# Reading a minibinder's interface with an aldolase domain

The surface this binder covers is mostly helical, with exposed hydrophobic side chains bordered by arginines and a lysine. It belongs to an HpcH/HpaI aldolase/citrate lyase domain-containing protein from Alphaproteobacteria. Every structure and outcome here is computed, with a prediction model's assessment of the interface standing in for an assay.

Target sequence: MPEHGEIICHSRQHFEAAFATIRQLKPAIAPIIRTAPDAAAYAGALYLRAAASHSQKSPAEMELVVLDCGDDPSLVLGALRVGWSAFAFTGSPIVHDKVSELIARWGAHLVQINQGPVLDLHATADPIRRCQTWLSGLDQGITSGQRYAAQQG

Starting minibinder, 89 residues: MDDDDDDDDDDLSDEQIAALAKEFNEWENKLWKALFKIYLRDPDSPEERRFFERVMKRPPITYFDPKEIKQRAEDTKGLLEELERLYER

Predicted complex (target, then binder):
Amino acid sequence: MPEHGEIICHSRQHFEAAFATIRQLKPAIAPIIRTAPDAAAYAGALYLRAAASHSQKSPAEMELVVLDCGDDPSLVLGALRVGWSAFAFTGSPIVHDKVSELIARWGAHLVQINQGPVLDLHATADPIRRCQTWLSGLDQGITSGQRYAAQQG
Amino acid sequence: MDDDDDDDDDDLSDEQIAALAKEFNEWENKLWKALFKIYLRDPDSPEERRFFERVMKRPPITYFDPKEIKQRAEDTKGLLEELERLYER
């Protein structure tokens, strides 16, 4: 079943805003909190892990954050070893299956992303307010037709 | 003055943190690229299998500690050298 939305976080402030908003609004279906495309390659799994983990209230919340590894399975393996357990991966079907099989041995999994509206918090002056407005509209179904929610952030 | 002895040096400047993270990522990426190639083709030998499993059993790093990050990068260099010897004989 499709996720209702996705929030792209680039910094500790963004992760905090996303977590805080989800806790406050308690949407019927929580959005996926995720990193930017291919973020494992350029920002690094360890740095992003630290950013996300500072804003969580429990390990369960961190397990829900999705790291985008693009089409590079080696980034998935490396990120698994620095505490990530949910990954976006767009490699070929054969590589996808091998990666999925391998990481399942350590309790991790691949997540299908880009299945619904995306809010990208890049360059957002007030991430908390932006998340609140976006998620409230998404939950009501009124603003779900905006294809480029990430561009509006 | 030195009232900031909460050790900004232990927390490092943004530049120092970025440099450490970059070095760590570069070595880790090399290691994991090599390991995944082994996994894709299934290890051909007991040595490859043991190497793969040993690396996968290393404790994960779950927080940013500059000393641990530096040590892990050096350890990864050693693992890459070990892997090269495995194939060169």

Mutations are always in the binder. Each design is compared with its parent, the best design so far.

## 1. Asp10Ser/Phe36Trp

Does Asp10Ser/Phe36Trp compromise binding relative to the starting design?

Result: No, it is a predicted improvement, and becomes the parent.

In helix 2, Phe36 lies against target Pro73, Leu77, Val95, Lys98 and Val99. Tryptophan trades Val95 for Leu102, and its broader ring plausibly suits this hydrophobic patch. Loop position 10 makes no lasting contact either way, though neither mutation is tested alone.

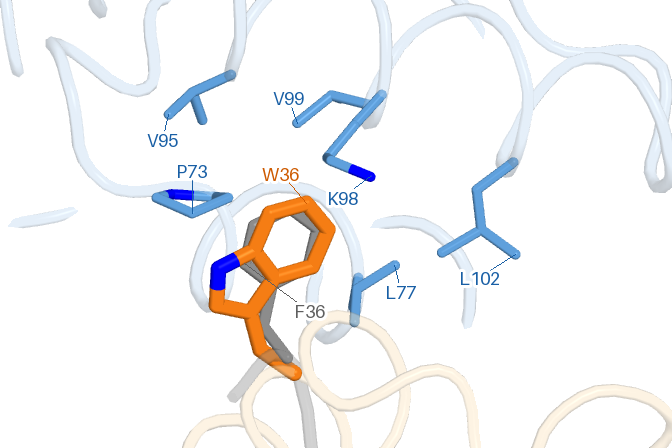
Phe36Trp, old side chain gray and new orange, with target residues including Pro73, Leu77 and Leu102 in blue. Throughout, dashed lines are the polar contacts of just the one model drawn; some don't hold up in repeat predictions, and the text doesn't count them.

## 2. Leu40Ala

Suppose we introduce Leu40Ala. What happens to binding?

Result: Predicted binding increases, and the mutation is kept.

Leucine rests on target Lys98, which alanine only grazes. Along the same helix, Ala18 and Ala21 now meet target Tyr47, while Trp36 exchanges target Leu102 for Ser74. Removing leucine may let the helix settle differently.

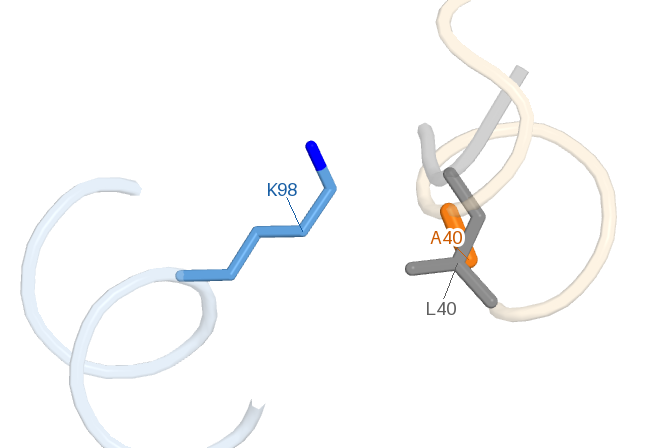
Leu40Ala beside target Lys98.

## 3. Leu12Ile/Arg58Tyr/Arg72Gln

Where does Leu12Ile/Arg58Tyr/Arg72Gln belong: stronger binder, weaker binder or no change?

Result: A much weaker binder, by prediction. The parent stays.

Two loop backbone hydrogen bonds disappear, from position 12 to target Arg12 and from 58 to target Arg81. Tyr58 leans on Arg81 instead, and position 72 still only brushes it. Binder Ala18 and Ala21 also leave target Tyr47. A new salt bridge from binder Glu28 to Arg81 apparently cannot compensate.

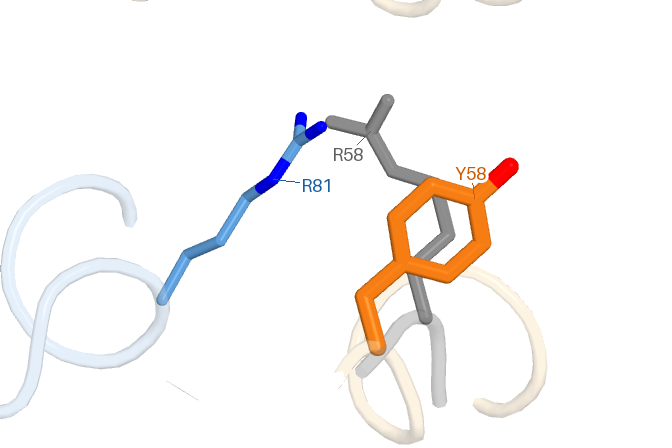
Arg58Tyr beside target Arg81.

## 4. Asn25Tyr/Ala40Gln

Would Asn25Tyr/Ala40Gln be worth keeping for binding?

Result: No, predicted binding declines, so it is dropped.

Asn25 skims the target's Ala43 to Leu46 stretch. Tyrosine presses on target Gly44 and hydrogen-bonds to the backbone of target Ala40, while binder Gln40 hardly reaches target Lys98. Despite some gains elsewhere, binder Asp14, Ala18 and Ala21 lose target Arg12, Tyr47 and Leu46, respectively. Perhaps the bulky ring displaces this end of helix 2.

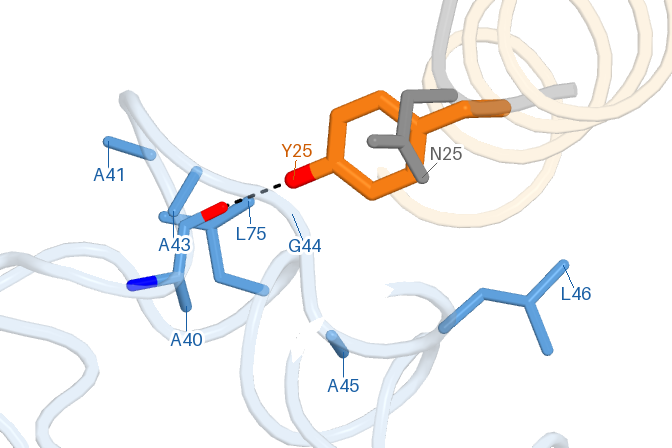
Asn25Tyr near target Ala40, Gly44 and Leu46.

## 5. Ala40Asp

Is Ala40Asp bad news for binding?

Result: Neither good nor bad in the prediction, and alanine stays.

Where alanine scarcely touches target Lys98, aspartate makes a salt bridge and a backbone hydrogen bond. Charged groups give up water to pair, which may cancel the benefit.

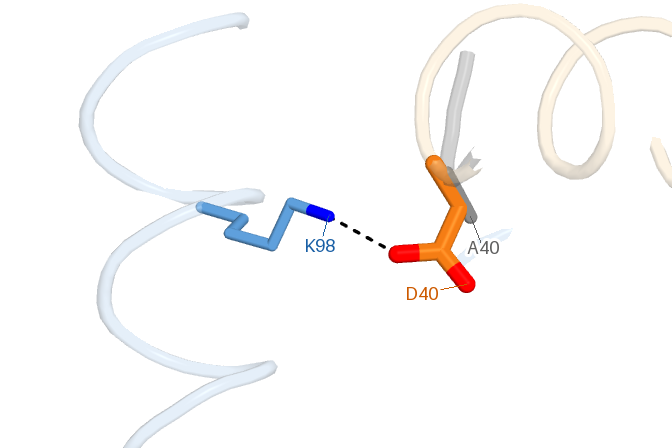
Ala40Asp beside target Lys98.

## 6. Lys33Tyr/Asp42Trp/Arg72Lys

Does Lys33Tyr/Asp42Trp/Arg72Lys compromise binding?

Result: Yes, the predicted loss is large, and the parent stands.

Lys33 in helix 2 pairs with target Asp72 and lies against Ser74. Uncharged tyrosine forfeits the salt bridge and most of that packing. Trp42 finds no partner, and Lys72 loses a faint touch on target Arg81. Binder Asp14, Ala18 and Ala21 again lose contacts, so the lost charge is only one suspect.

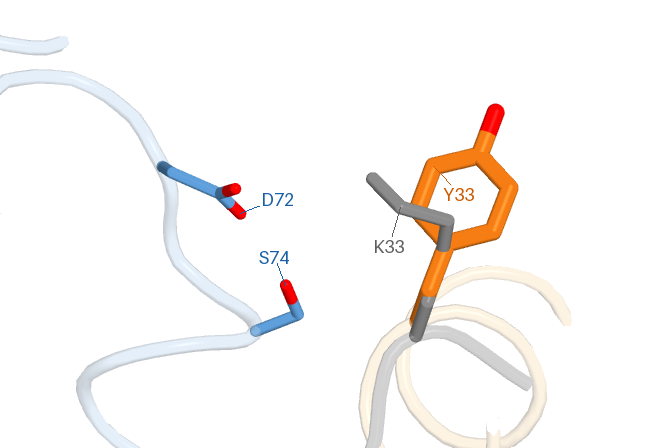
Lys33Tyr with target Asp72 and Ser74.

## 7. Glu53Arg/Arg58Ile/Pro60Glu

What happens to binding with Glu53Arg/Arg58Ile/Pro60Glu?

Result: Binding is predicted to decrease, so the parent stays.

In the loop, Ile58 keeps the backbone hydrogen bond to target Arg81 and adds packing, while Glu60 rests there as proline does. The likelier cost is in helix 3, where Glu53Arg breaks a salt bridge to target Arg105 by turning the binder's charge positive.

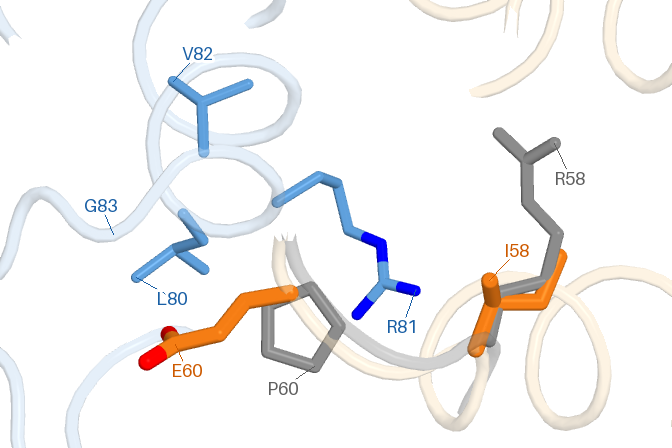
Pro60Glu and Arg58Ile near target Arg81 and Val82.

## 8. Ala18Arg/Asn25Asp/Pro60Ala

Does Ala18Arg/Asn25Asp/Pro60Ala give a stronger binder, a weaker one or no change?

Result: A stronger binder, as modelled, and the new parent.

Ala18 simply packs against target Tyr47, whereas arginine also hydrogen-bonds to it. Binder Asp14 leaves target Arg12 to engage Tyr47 in both ways too. Asp25 only grazes target Gly44. Ala60 keeps proline's contact with target Arg81, and neighboring Ile61 gains target Val82. Tyrosine's ring and hydroxyl suit such mixed partners, although the three mutations share the credit.

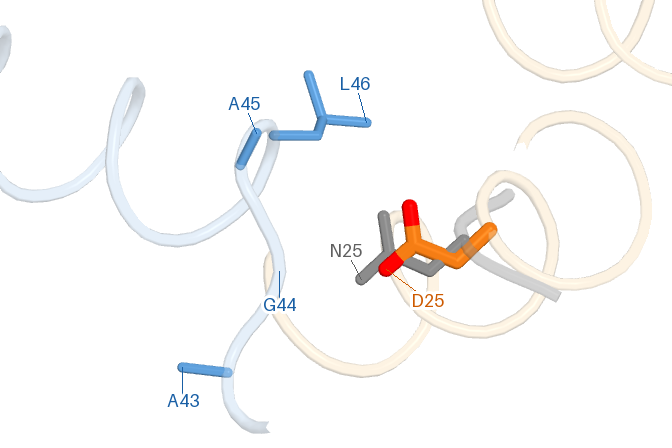
Asn25Asp near target Gly44 and Leu46.

## 9. Asp14Glu/Pro59Asn/Thr76Asn

If Asp14Glu/Pro59Asn/Thr76Asn were adopted, would binding benefit?

Result: No, predicted binding falls sharply, and it is discarded.

Glu14 retains the hydrogen bond and packing with target Tyr47, position 59 still just brushes target Arg81, and position 76 stays off the interface. The contacts do not explain this drop.

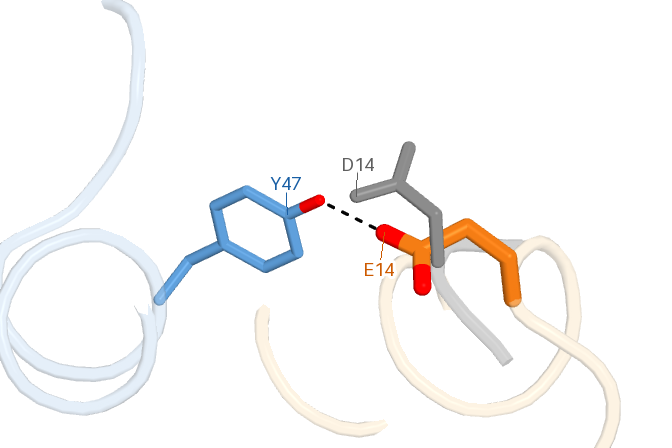
Asp14Glu beside target Tyr47, with the old binder laid onto the new pose.

## 10. Ile17Leu/Leu35Gln/Ala40Asp

May I ask whether Ile17Leu/Leu35Gln/Ala40Asp is bad news for binding?

Result: It is predicted to be neither good nor bad. The parent stays.

All three lie in helix 2. Leu17 covers target Tyr47 and Ala50 as isoleucine does, and position 35 has no stable target contact before or after. Asp40 again pairs with target Lys98 without evident benefit.

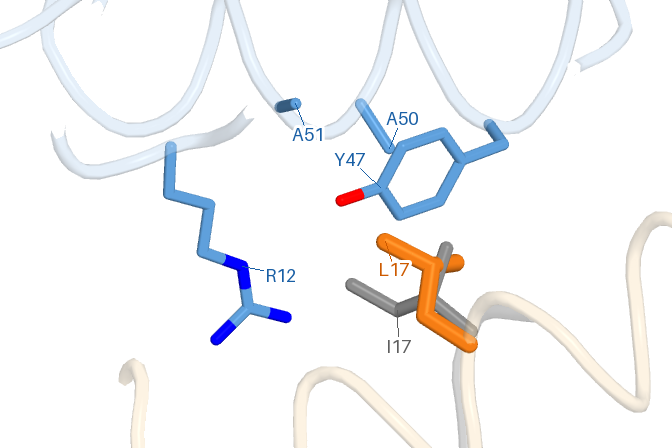
Ile17Leu with target Arg12, Tyr47, Ala50 and Ala51.

## 11. Trp36Asn/Ile61Thr

Does Trp36Asn/Ile61Thr compromise binding?

Result: Yes, severely in the prediction, so the parent is retained.

Trp36 spans target Pro73, Ser74, Leu77, Val95, Lys98 and Val99. Small, polar asparagine only skims the first two. Thr61 preserves the backbone hydrogen bond to target Arg81 but loses Val82, and binder Tyr39 slips off target Lys98. Both mutations strip away hydrophobic packing, the probable cause.

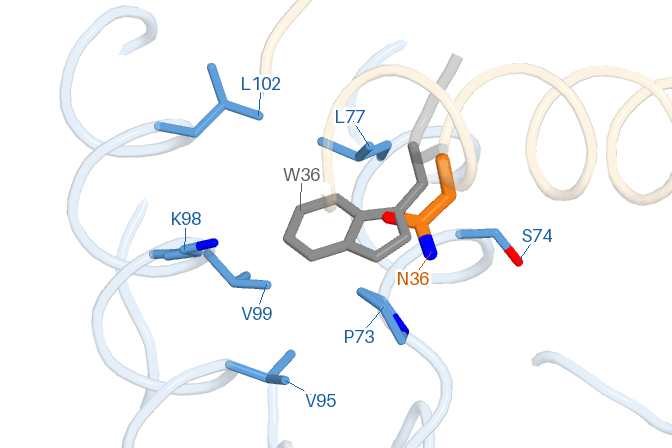
Trp36Asn with target residues including Pro73, Leu77, Val95 and Val99.

## 12. Ala21Ser/Lys33Arg/Trp36Asn

Now take Ala21Ser/Lys33Arg/Trp36Asn. How does binding respond?

Result: Predicted binding decreases, and the parent stays.

Ser21 still sits on target Leu46 and Tyr47, and Arg33 keeps lysine's contacts with target Asp72 and Ser74. Asn36 again vacates the hydrophobic patch, and binder Tyr39 loses target Lys98 and Leu102. New contacts from binder Asp25 to target Gly44 and Leu46 may soften the loss. Two declines sharing Trp36Asn implicate it without isolating it.

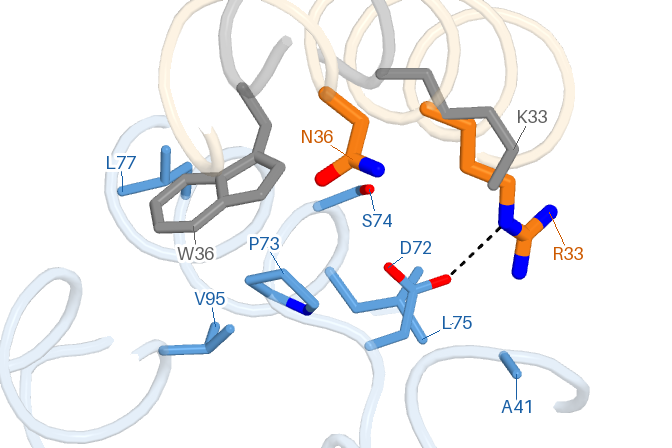
Trp36Asn and Lys33Arg near target Asp72, Ser74 and Leu77.

## 13. Phe52Leu/Glu53Met/Thr62Ile

Which bin takes Phe52Leu/Glu53Met/Thr62Ile: stronger, weaker or unchanged?

Result: Weaker, by computation, and it is set aside.

Each mutation removes a contact. In helix 3, the smaller Leu52 no longer reaches target Leu102, and neutral Met53 cannot form a salt bridge with target Arg105. Loop residue 62 loses its backbone hydrogen bond to target Arg49. Any of these could contribute.

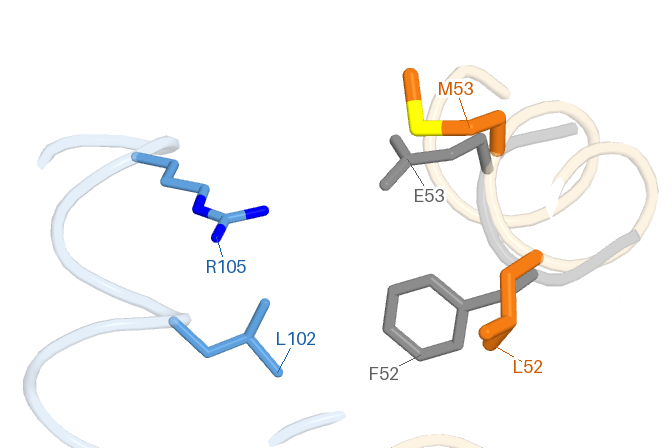
Glu53Met and Phe52Leu with target Leu102 and Arg105.

## 14. Ile17Leu

Would Ile17Leu alone be worth keeping?

Result: Not especially. Predicted binding barely changes, so isoleucine stays.

Both similarly sized hydrophobic side chains cover target Tyr47 and Ala50. Binder Asp14 and Asp42 gain salt bridges to target Arg12 and Lys98, and binder Lys33 leaves target Ser74, with no clear net effect.

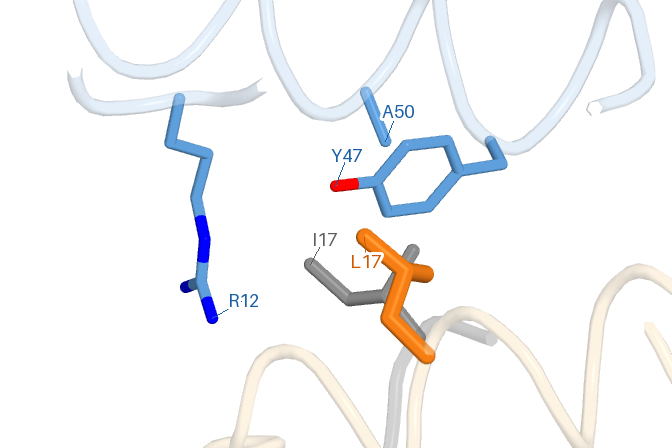
Ile17Leu with target Arg12, Tyr47 and Ala50.

## 15. Tyr63Trp/Phe64His

Is Tyr63Trp/Phe64His bad news for binding?

Result: Yes, the prediction is bad news, and the parent stands.

In this loop, Tyr63 has no lasting contact while Phe64 packs against target Leu46, Arg49 and Ala50. Trp63 takes up Arg49, Ala50 and Ser53, but the more polar His64 disengages. Neither now covers Leu46, which may explain the decline.

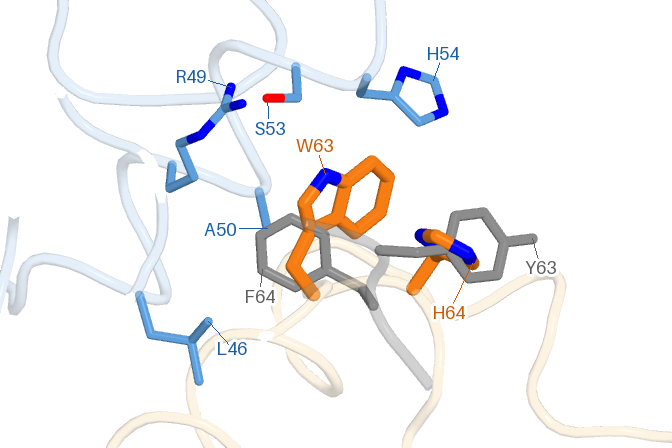
Tyr63Trp and Phe64His near target Leu46, Arg49, Ala50 and Ser53, with the old binder laid onto the new pose.

## What this target wants

Design 8 is the best overall, with a confidently modelled interface and far better predicted binding than the start. It carries Asp10Ser/Ala18Arg/Asn25Asp/Phe36Trp/Leu40Ala/Pro60Ala.

Final sequence: MDDDDDDDDSDLSDEQIRALAKEFDEWENKLWKALWKIYARDPDSPEERRFFERVMKRPAITYFDPKEIKQRAEDTKGLLEELERLYER

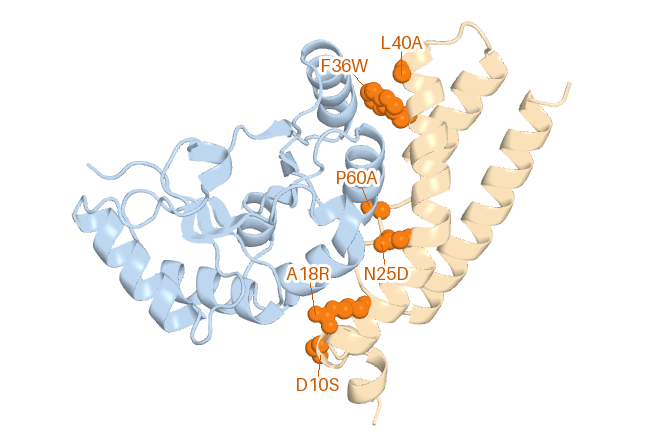
The final complex, target pale blue and binder pale orange, with side chains that differ from the start as orange spheres.

The predictions favor a large aromatic at binder position 36, over target Leu77, Val95 and Val99, with alanine or aspartate at 40. Around target Tyr47, they favor hydrogen-bonding Asp14 and Arg18, with isoleucine or leucine at 17. Binder Phe52, Ile61 and Phe64 supply hydrophobic cover for target Leu102, Val82 and Leu46. Binder Phe24 and Trp32 also pack into the interface but are never varied.

The favored designs keep a positive charge at 33 for target Asp72, a negative one at 53 for target Arg105, and loop backbone hydrogen bonds to target Arg81 and Arg49. Since most mutations come in groups, these preferences remain inferences. The predictions argue against replacing packed hydrophobic residues with small polar ones, abandoning those charge pairs, or assuming that an extra salt bridge will help.